The target is a bacterial STAS/SEC14 domain-containing protein: MNVFILPFGKVNILKSNIAEIIINDGVVIDASMVSAYRNLLRSHLNPPFSLLINKQHGYSYTFEAQTAMGDLNEDVDYRAVIVRSQSGEMATEIVMDINKQNNWKIKIFKEREEGLNWLLLQQNNKSAI

The starting design is a 91-residue minibinder: NLSDKEIERILKRIFNFSVSELKLELNGKVISTKSKNSKKSKTLKAEIKDKKGKIYFFSVKAFRNKKGKAQFIPKLSSENGPKPLKFSLQL

Predicted starting complex, target first:
């Protein structure tokens, strides 16, 4: 398991096509931070890859960062978002609404293992023959 | 691509959530809201006064880019701020 530390969070490489994204408590993500995660992911994963977005205590985005997240569409397959609060769930649903036109394959979970298992199931279904 | 009806629904959702979060962050009160619509764009605006009496101006503009995709552009400013204020939503 490979872990990459950034000033504002970390990326856990779980498989060649699955990464877990964790952001430090209280961080406000701007567009440059989205670019940093994108560059890290593209340098260590084989596209298309899936993301386990683990919102442990919650962080937020600038509205500009939400636009920058759309730039990941061509490389990302599935997104599992782990939320721990009603406010985090609502904010995530708004991000999903904004990105509805990008056709994200995305689902919200309250437990990390449920989200990870869902990603594994989706990838097994893709390669079924 | 989103329909015009979907764009209007999402614009209202962004606006209402953002204003609620700003009221809490600023410990403030909404003093006005307005809408401004044209053929090409829809804008929702709010003025918020914090507990010290400072006025903040929040808006969200929705429009379609050259590819027909919806974009939602928020702006936050104050009446006397020396710098643009960063807007953040606590999630």

The site centers on a helical stretch of the target. From the binder's first helix, I10, I14 and F17 cover a hydrophobic patch formed by target M90, A91, I94 and I98, while E6, R9 and R13 form salt bridges alongside it. From the fourth strand, F72 meets target I98 and K69 hydrogen-bonds to target N102.

All structures, gains, losses and neutral effects described here are computed estimates, not measurements.

## Mutant 1: P74→F

Binder P74, in the fourth strand, has no steady contact with the target. Owing to P74→F, the complex is predicted to weaken greatly. No reliable pose emerges, so contacts cannot explain the loss; proline may help shape the strand.

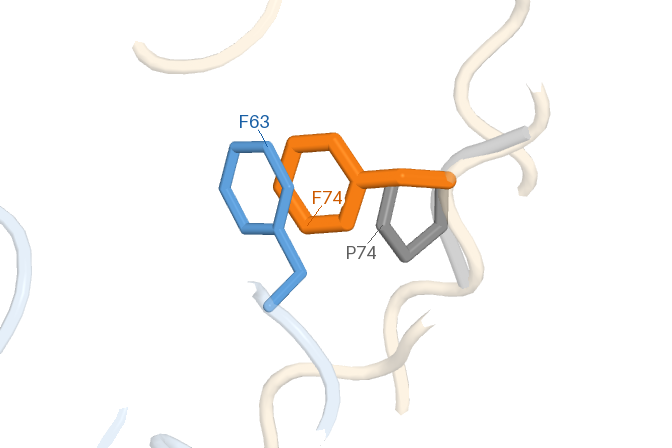
P74→F near target F63, with the old side chain gray, the new one orange and the target blue. Each close-up shows one of several predicted models, with close polar atoms joined by dashes; the text follows the consensus of the predictions, so the two can differ.

## Mutant 2: R13→Y

Binder R13 forms salt bridges with target E93 and D97 and rests against I94. The prediction for R13→Y is sharply reduced binding, with no dependable placement on the target. Tyrosine is uncharged, so it probably cannot replace arginine between the two acids.

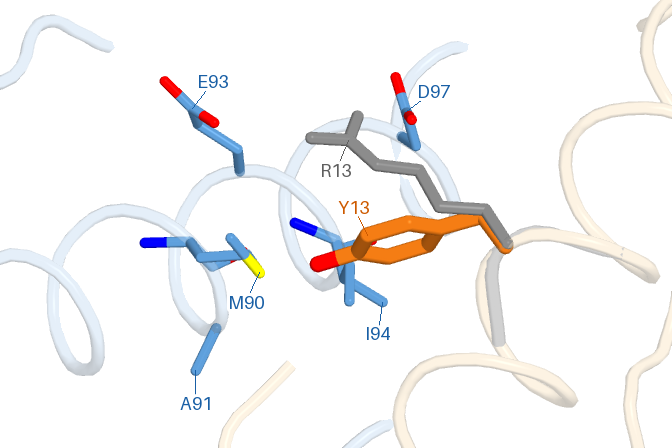
R13→Y with target E93, I94 and D97.

## Mutant 3: P74→L

Leucine now replaces the strand proline, which lacks a regular target partner. In the P74→L mutant, predicted recognition is far poorer than in the starting design, and the pose is uncertain. As with phenylalanine, extra bulk or the loss of proline's backbone restraint may disturb the binder.

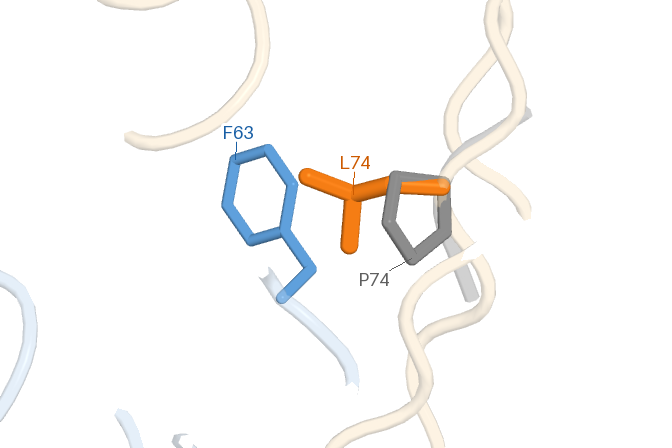
P74→L near target F63.

## Mutant 4: I10→Y

Binder I10, in the first helix, lies against target D97 and I98. The computed verdict on I10→Y is strongly destabilizing for binding. The mutant finds no convincing pose, perhaps because a long ring with a polar tip does not fit isoleucine's space.

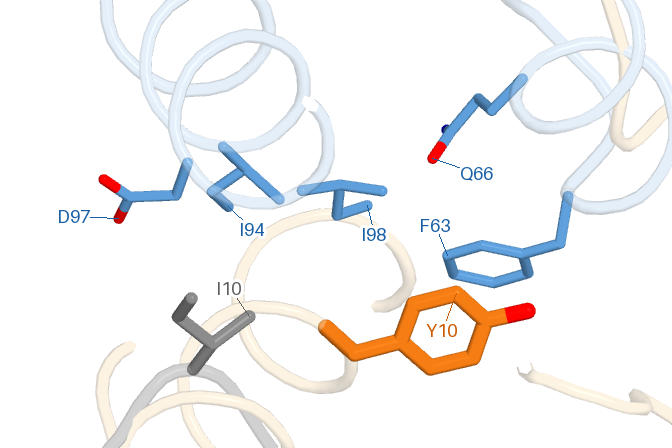
I10→Y with target I94, D97 and I98.

## Mutant 5: L76→F

Binder L76, in the fourth strand, makes no lasting target contact. With L76→F, the modelled complex strengthens, and this becomes the best design so far. F76 has no steady target partner either, and binder E6 loses its salt bridge to target K100. The contacts do not explain the gain, though the ring might improve packing within the binder.

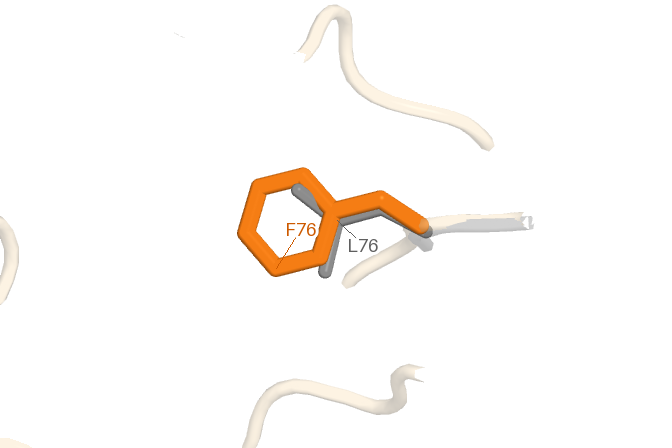
L76→F, with no target residue close enough to show.

## Mutant 6: F72→Y

Binder F72 sits against target I98. F72→Y is predicted to bind far less well than the best design so far. Y72 still meets I98, but the pose shifts, and binder L2 and A70 lose their contacts with target Q101. The added hydroxyl is probably hard to accommodate in this hydrophobic spot.

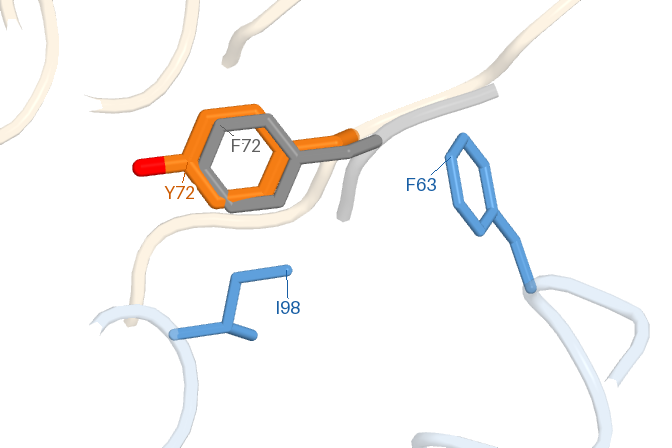
F72→Y with target F63 and I98.

## Mutant 7: F72→V

Valine takes the place of the same ring beside target I98. In the F72→V mutant, computed recognition is much poorer than in the best design so far. V72 loses I98 and only grazes target Q66. Together with the tyrosine result, this suggests that the position needs both reach and a nonpolar tip.

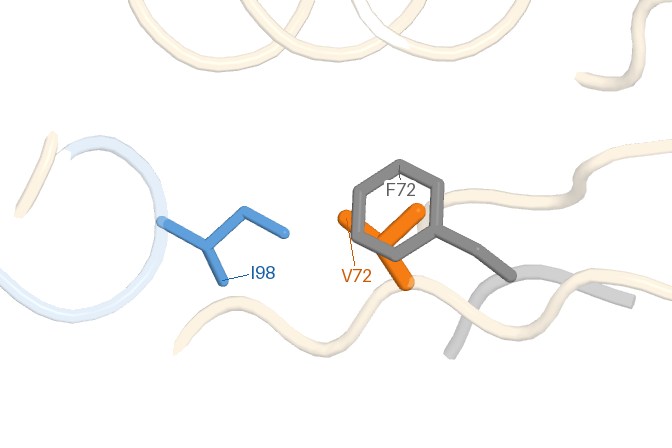
F72→V with target I98.

## Mutant 8: I10→Y

Tyrosine replaces binder I10, the neighbor of target D97 and I98, this time in the design carrying F76. The replacement is predicted to be severely destabilizing for binding. Again no trustworthy pose appears, suggesting that F76 does nothing to make room for the ring.

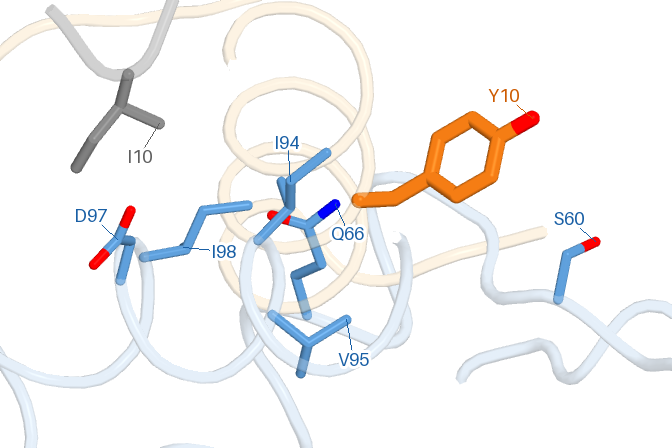
I10→Y with target I94, V95, D97 and I98.

## Mutant 9: L2→N

In the best design so far, L2 in the binder's opening loop leans on target Q101. Owing to L2→N, the predicted complex weakens. N2 scarcely reaches Q101, and binder A70 loses its backbone hydrogen bond to that residue. Binder E6 also approaches the like-charged target D97. These changes seem to outweigh a new backbone hydrogen bond from binder L91 to target Y61.

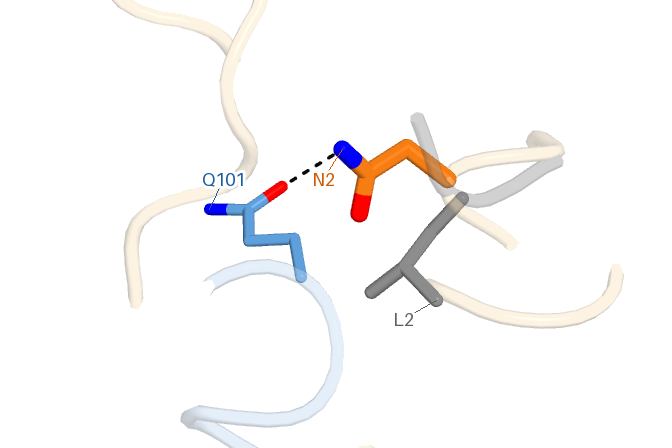
L2→N with target Q101.

## Mutant 10: K23→E

Binder K23, in the first helix, has no consistent target contact. The prediction for K23→E is enhanced binding, so E23 joins F76 in the best design so far. E23 itself stays off the target, but binder R13 now packs against target E93, and binder K69 packs against target Q101 and hydrogen-bonds to its backbone. The charge reversal may act indirectly, perhaps by easing repulsion within this lysine-rich binder.

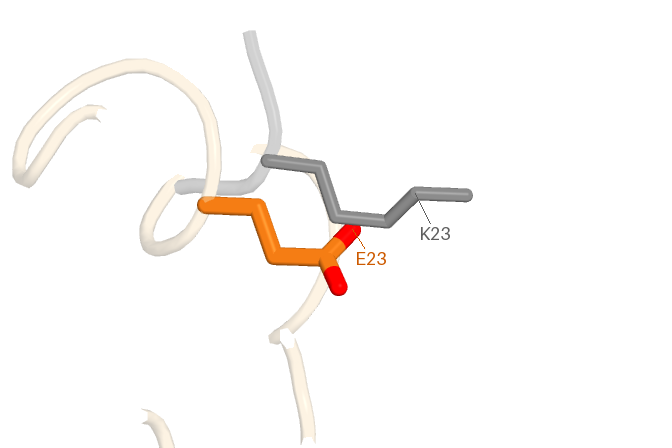
K23→E, with no target residue near enough to draw.

## Mutant 11: E21→I

Binder E21, in the first helix, hydrogen-bonds to target S87. In the E21→I mutant, predicted recognition is about equal to that of the best design so far, and E21 stays. I21 merely brushes S87, and binder L85 loses its backbone hydrogen bond to target S60. Neither bond appears decisive.

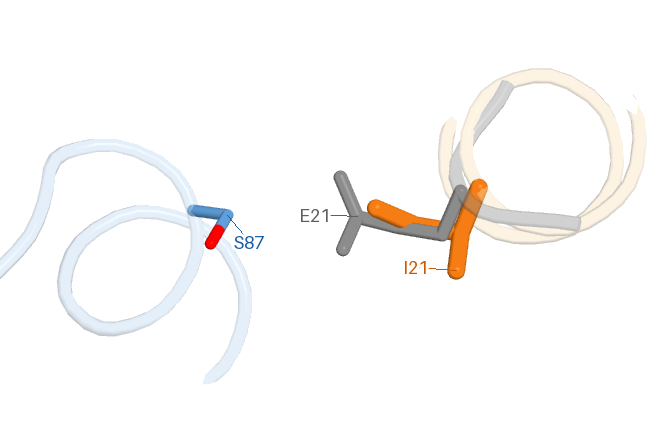
E21→I with target S87.

## Mutant 12: K75→A

Binder K75, in the fourth strand, has no stable partner on the target. The computed verdict on K75→A is destabilizing for binding. A75 has no partner either, but the contacts that arrived with E23 disappear, while binder Q90 gains a backbone hydrogen bond to target K55. Alanine is a poor strand former and may loosen the support behind the interface.

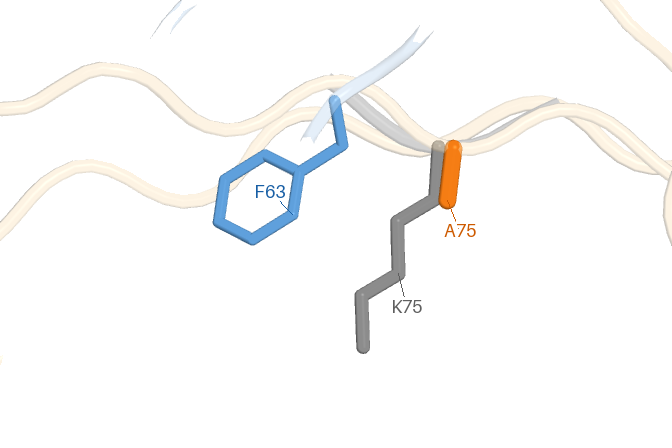
K75→A near target F63.

## Mutant 13: I14→R

Binder I14 nestles against target I94 and I98 in the best design so far. With I14→R, the complex is expected to weaken drastically, and no clear pose remains. The likely cost is burying a long, charged side chain against two isoleucines.

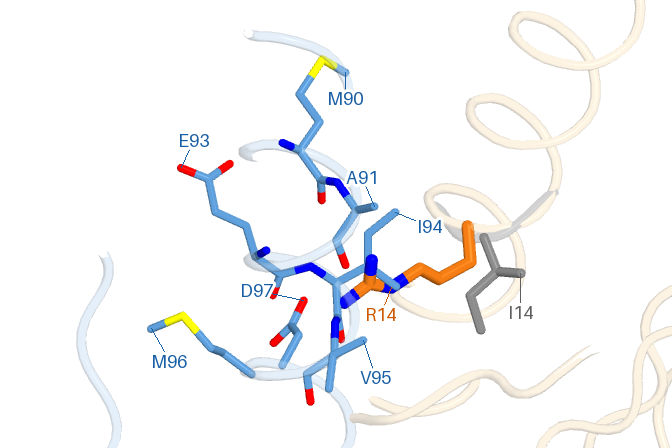
I14→R with target M90, A91, I94 and D97.

## Mutant 14: L24→K

Binder L24, in the first helix, does not steadily touch the target. L24→K is predicted to do essentially nothing to binding and is not carried forward. K24 just skims target S87, and its charge can probably stay in water at the edge of the site.

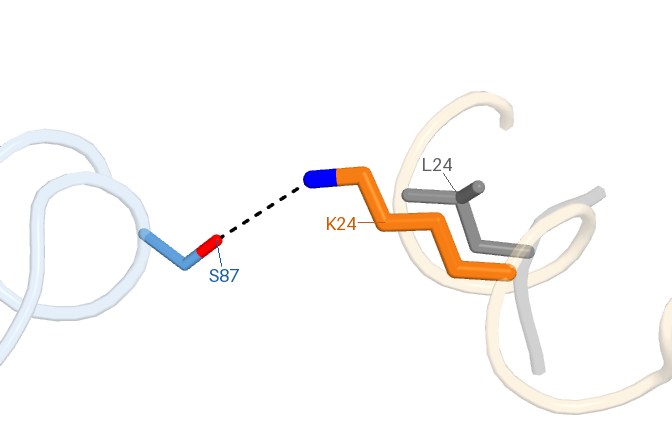
L24→K with target S87.

## Mutant 15: I10→F

Phenylalanine replaces binder I10 where it meets target D97 and I98. In the I10→F mutant, modelled recognition is far poorer than in the best design so far, with no reliable pose. Since phenylalanine lacks tyrosine's hydroxyl, the ring's bulk or shape is the likely problem for both.

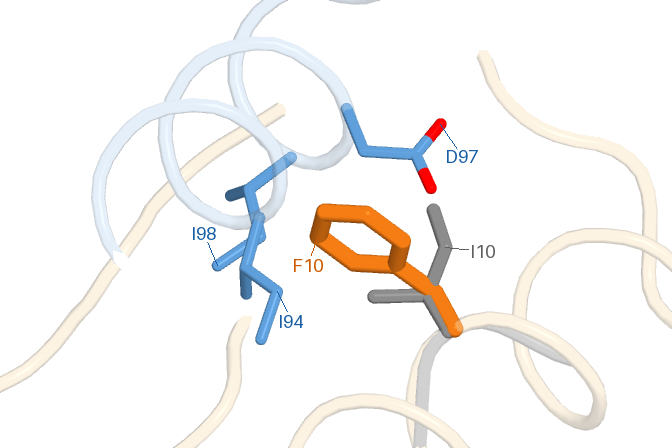
I10→F with target I94, D97 and I98.

## Mutant 16: F17→M

Binder F17 covers target M90, A91 and I94. F17→M is computed to be heavily destabilizing for binding. M17 keeps A91 and I94 but loses M90. Along the helix, binder R13 and I14 stop packing against target E93 and I98, respectively, and binder E21 loses its bond to target S87. A broad, rigid ring seems to seat the helix better than a flexible chain.

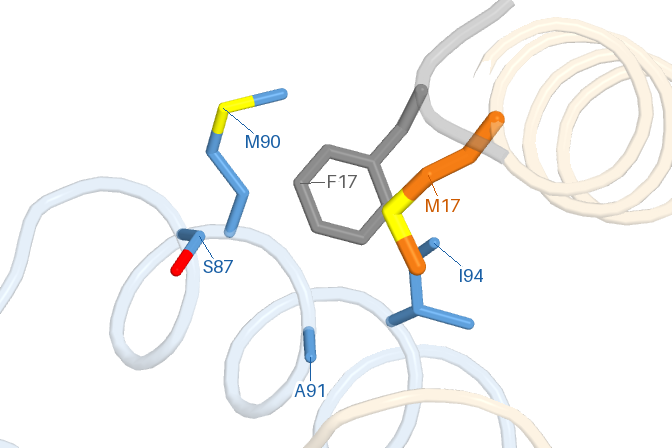
F17→M with target S87, M90, A91 and I94.

## Mutant 17: R9→N

Binder R9 forms a salt bridge with target D97 but also lies near the positive target K100. Owing to R9→N, the predicted complex weakens. N9 makes no steady contact, binder R13 loses its salt bridge and packing with target E93, and binder I14 parts from target I98. Arginine's attraction to D97 apparently outweighs any repulsion from K100.

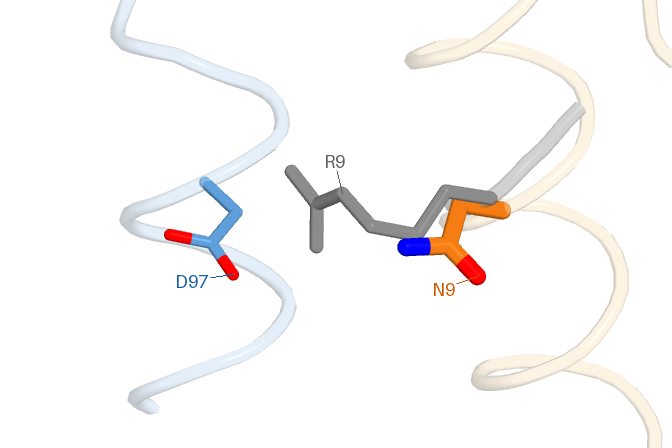
R9→N with target D97.

## Mutant 18: P82→K

Binder P82 sits in a loop, without lasting target contact. The prediction for P82→K is reduced binding. K82 also stays clear of the target, but the pose moves. Binder S88 and L91 gain contacts along target Y59, S60 and Y61, while binder R13, L85 and L89 give up contacts with target E93, S60 and I98, respectively. Proline's stiffness may help position the binder's tail.

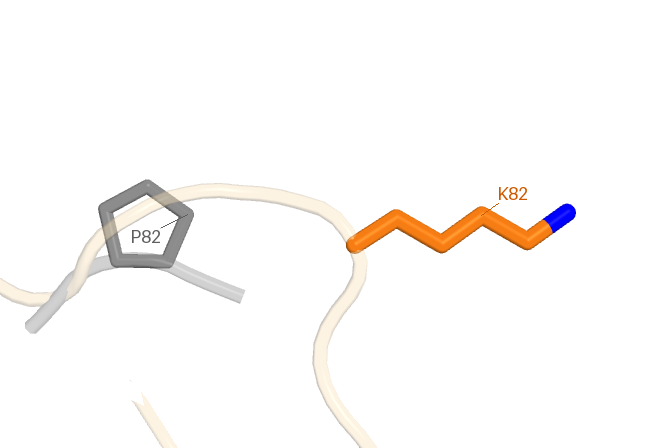
P82→K, with no target residue within drawing range.

## Mutant 19: Q90→D

Q90, in the binder's tail, rests on target Y61, Q66 and M69. The computed verdict on Q90→D is roughly neutral for binding, and Q90 stays. The shorter D90 keeps only Y61, suggesting that the other contacts add little.

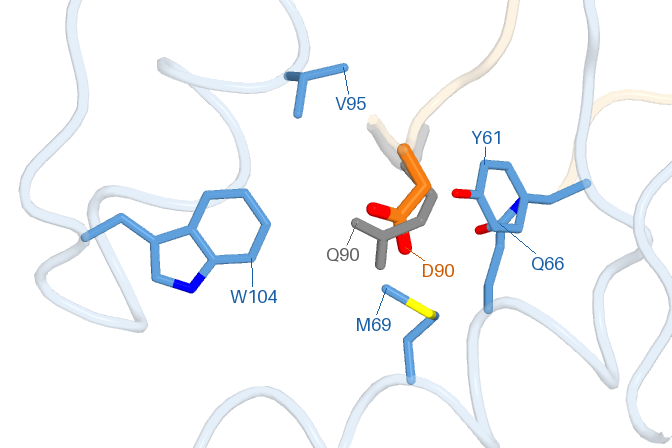
Q90→D with target Y61, Q66 and M69.

## The resulting design

The overall best carries L76→F and K23→E and is predicted to bind far better than the start, with a confidently modelled interface: NLSDKEIERILKRIFNFSVSELELELNGKVISTKSKNSKKSKTLKAEIKDKKGKIYFFSVKAFRNKKGKAQFIPKFSSENGPKPLKFSLQL

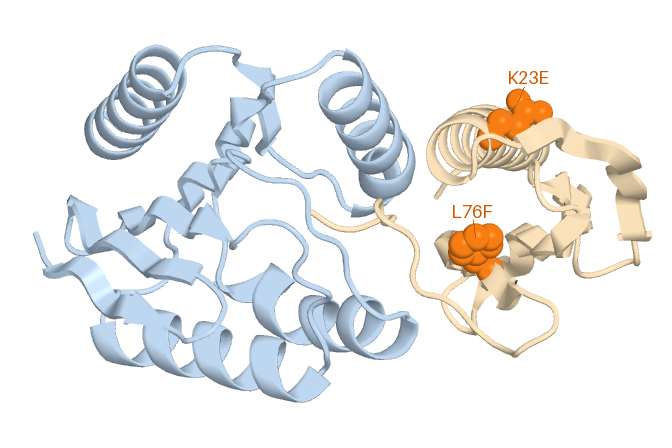
The final complex, with the target pale blue, the binder pale orange, and binder E23 and F76 as orange spheres.

The predictions favor closely fitted nonpolar side chains over target M90, A91, I94 and I98: isoleucine at binder positions 10 and 14, and phenylalanine at 17 and 72. Beside these, they favor arginine at 9 and 13 to meet the acidic patch of target E93 and D97, and leucine at 2 against target Q101. Binder K69 reaches target Q101 and N102, and binder L91 settles among target I53, V81, V95, W104 and I106, though no mutant tests either.

Away from direct contact, the predictions prefer binder E23, P74, K75, F76 and P82, while positions 21, 24 and 90 each tolerate the replacement tried. They argue against aromatic rings at 10, a positive charge at 14, a flexible chain at 17, a smaller or more polar side chain at 72, and giving up the arginine at either 9 or 13.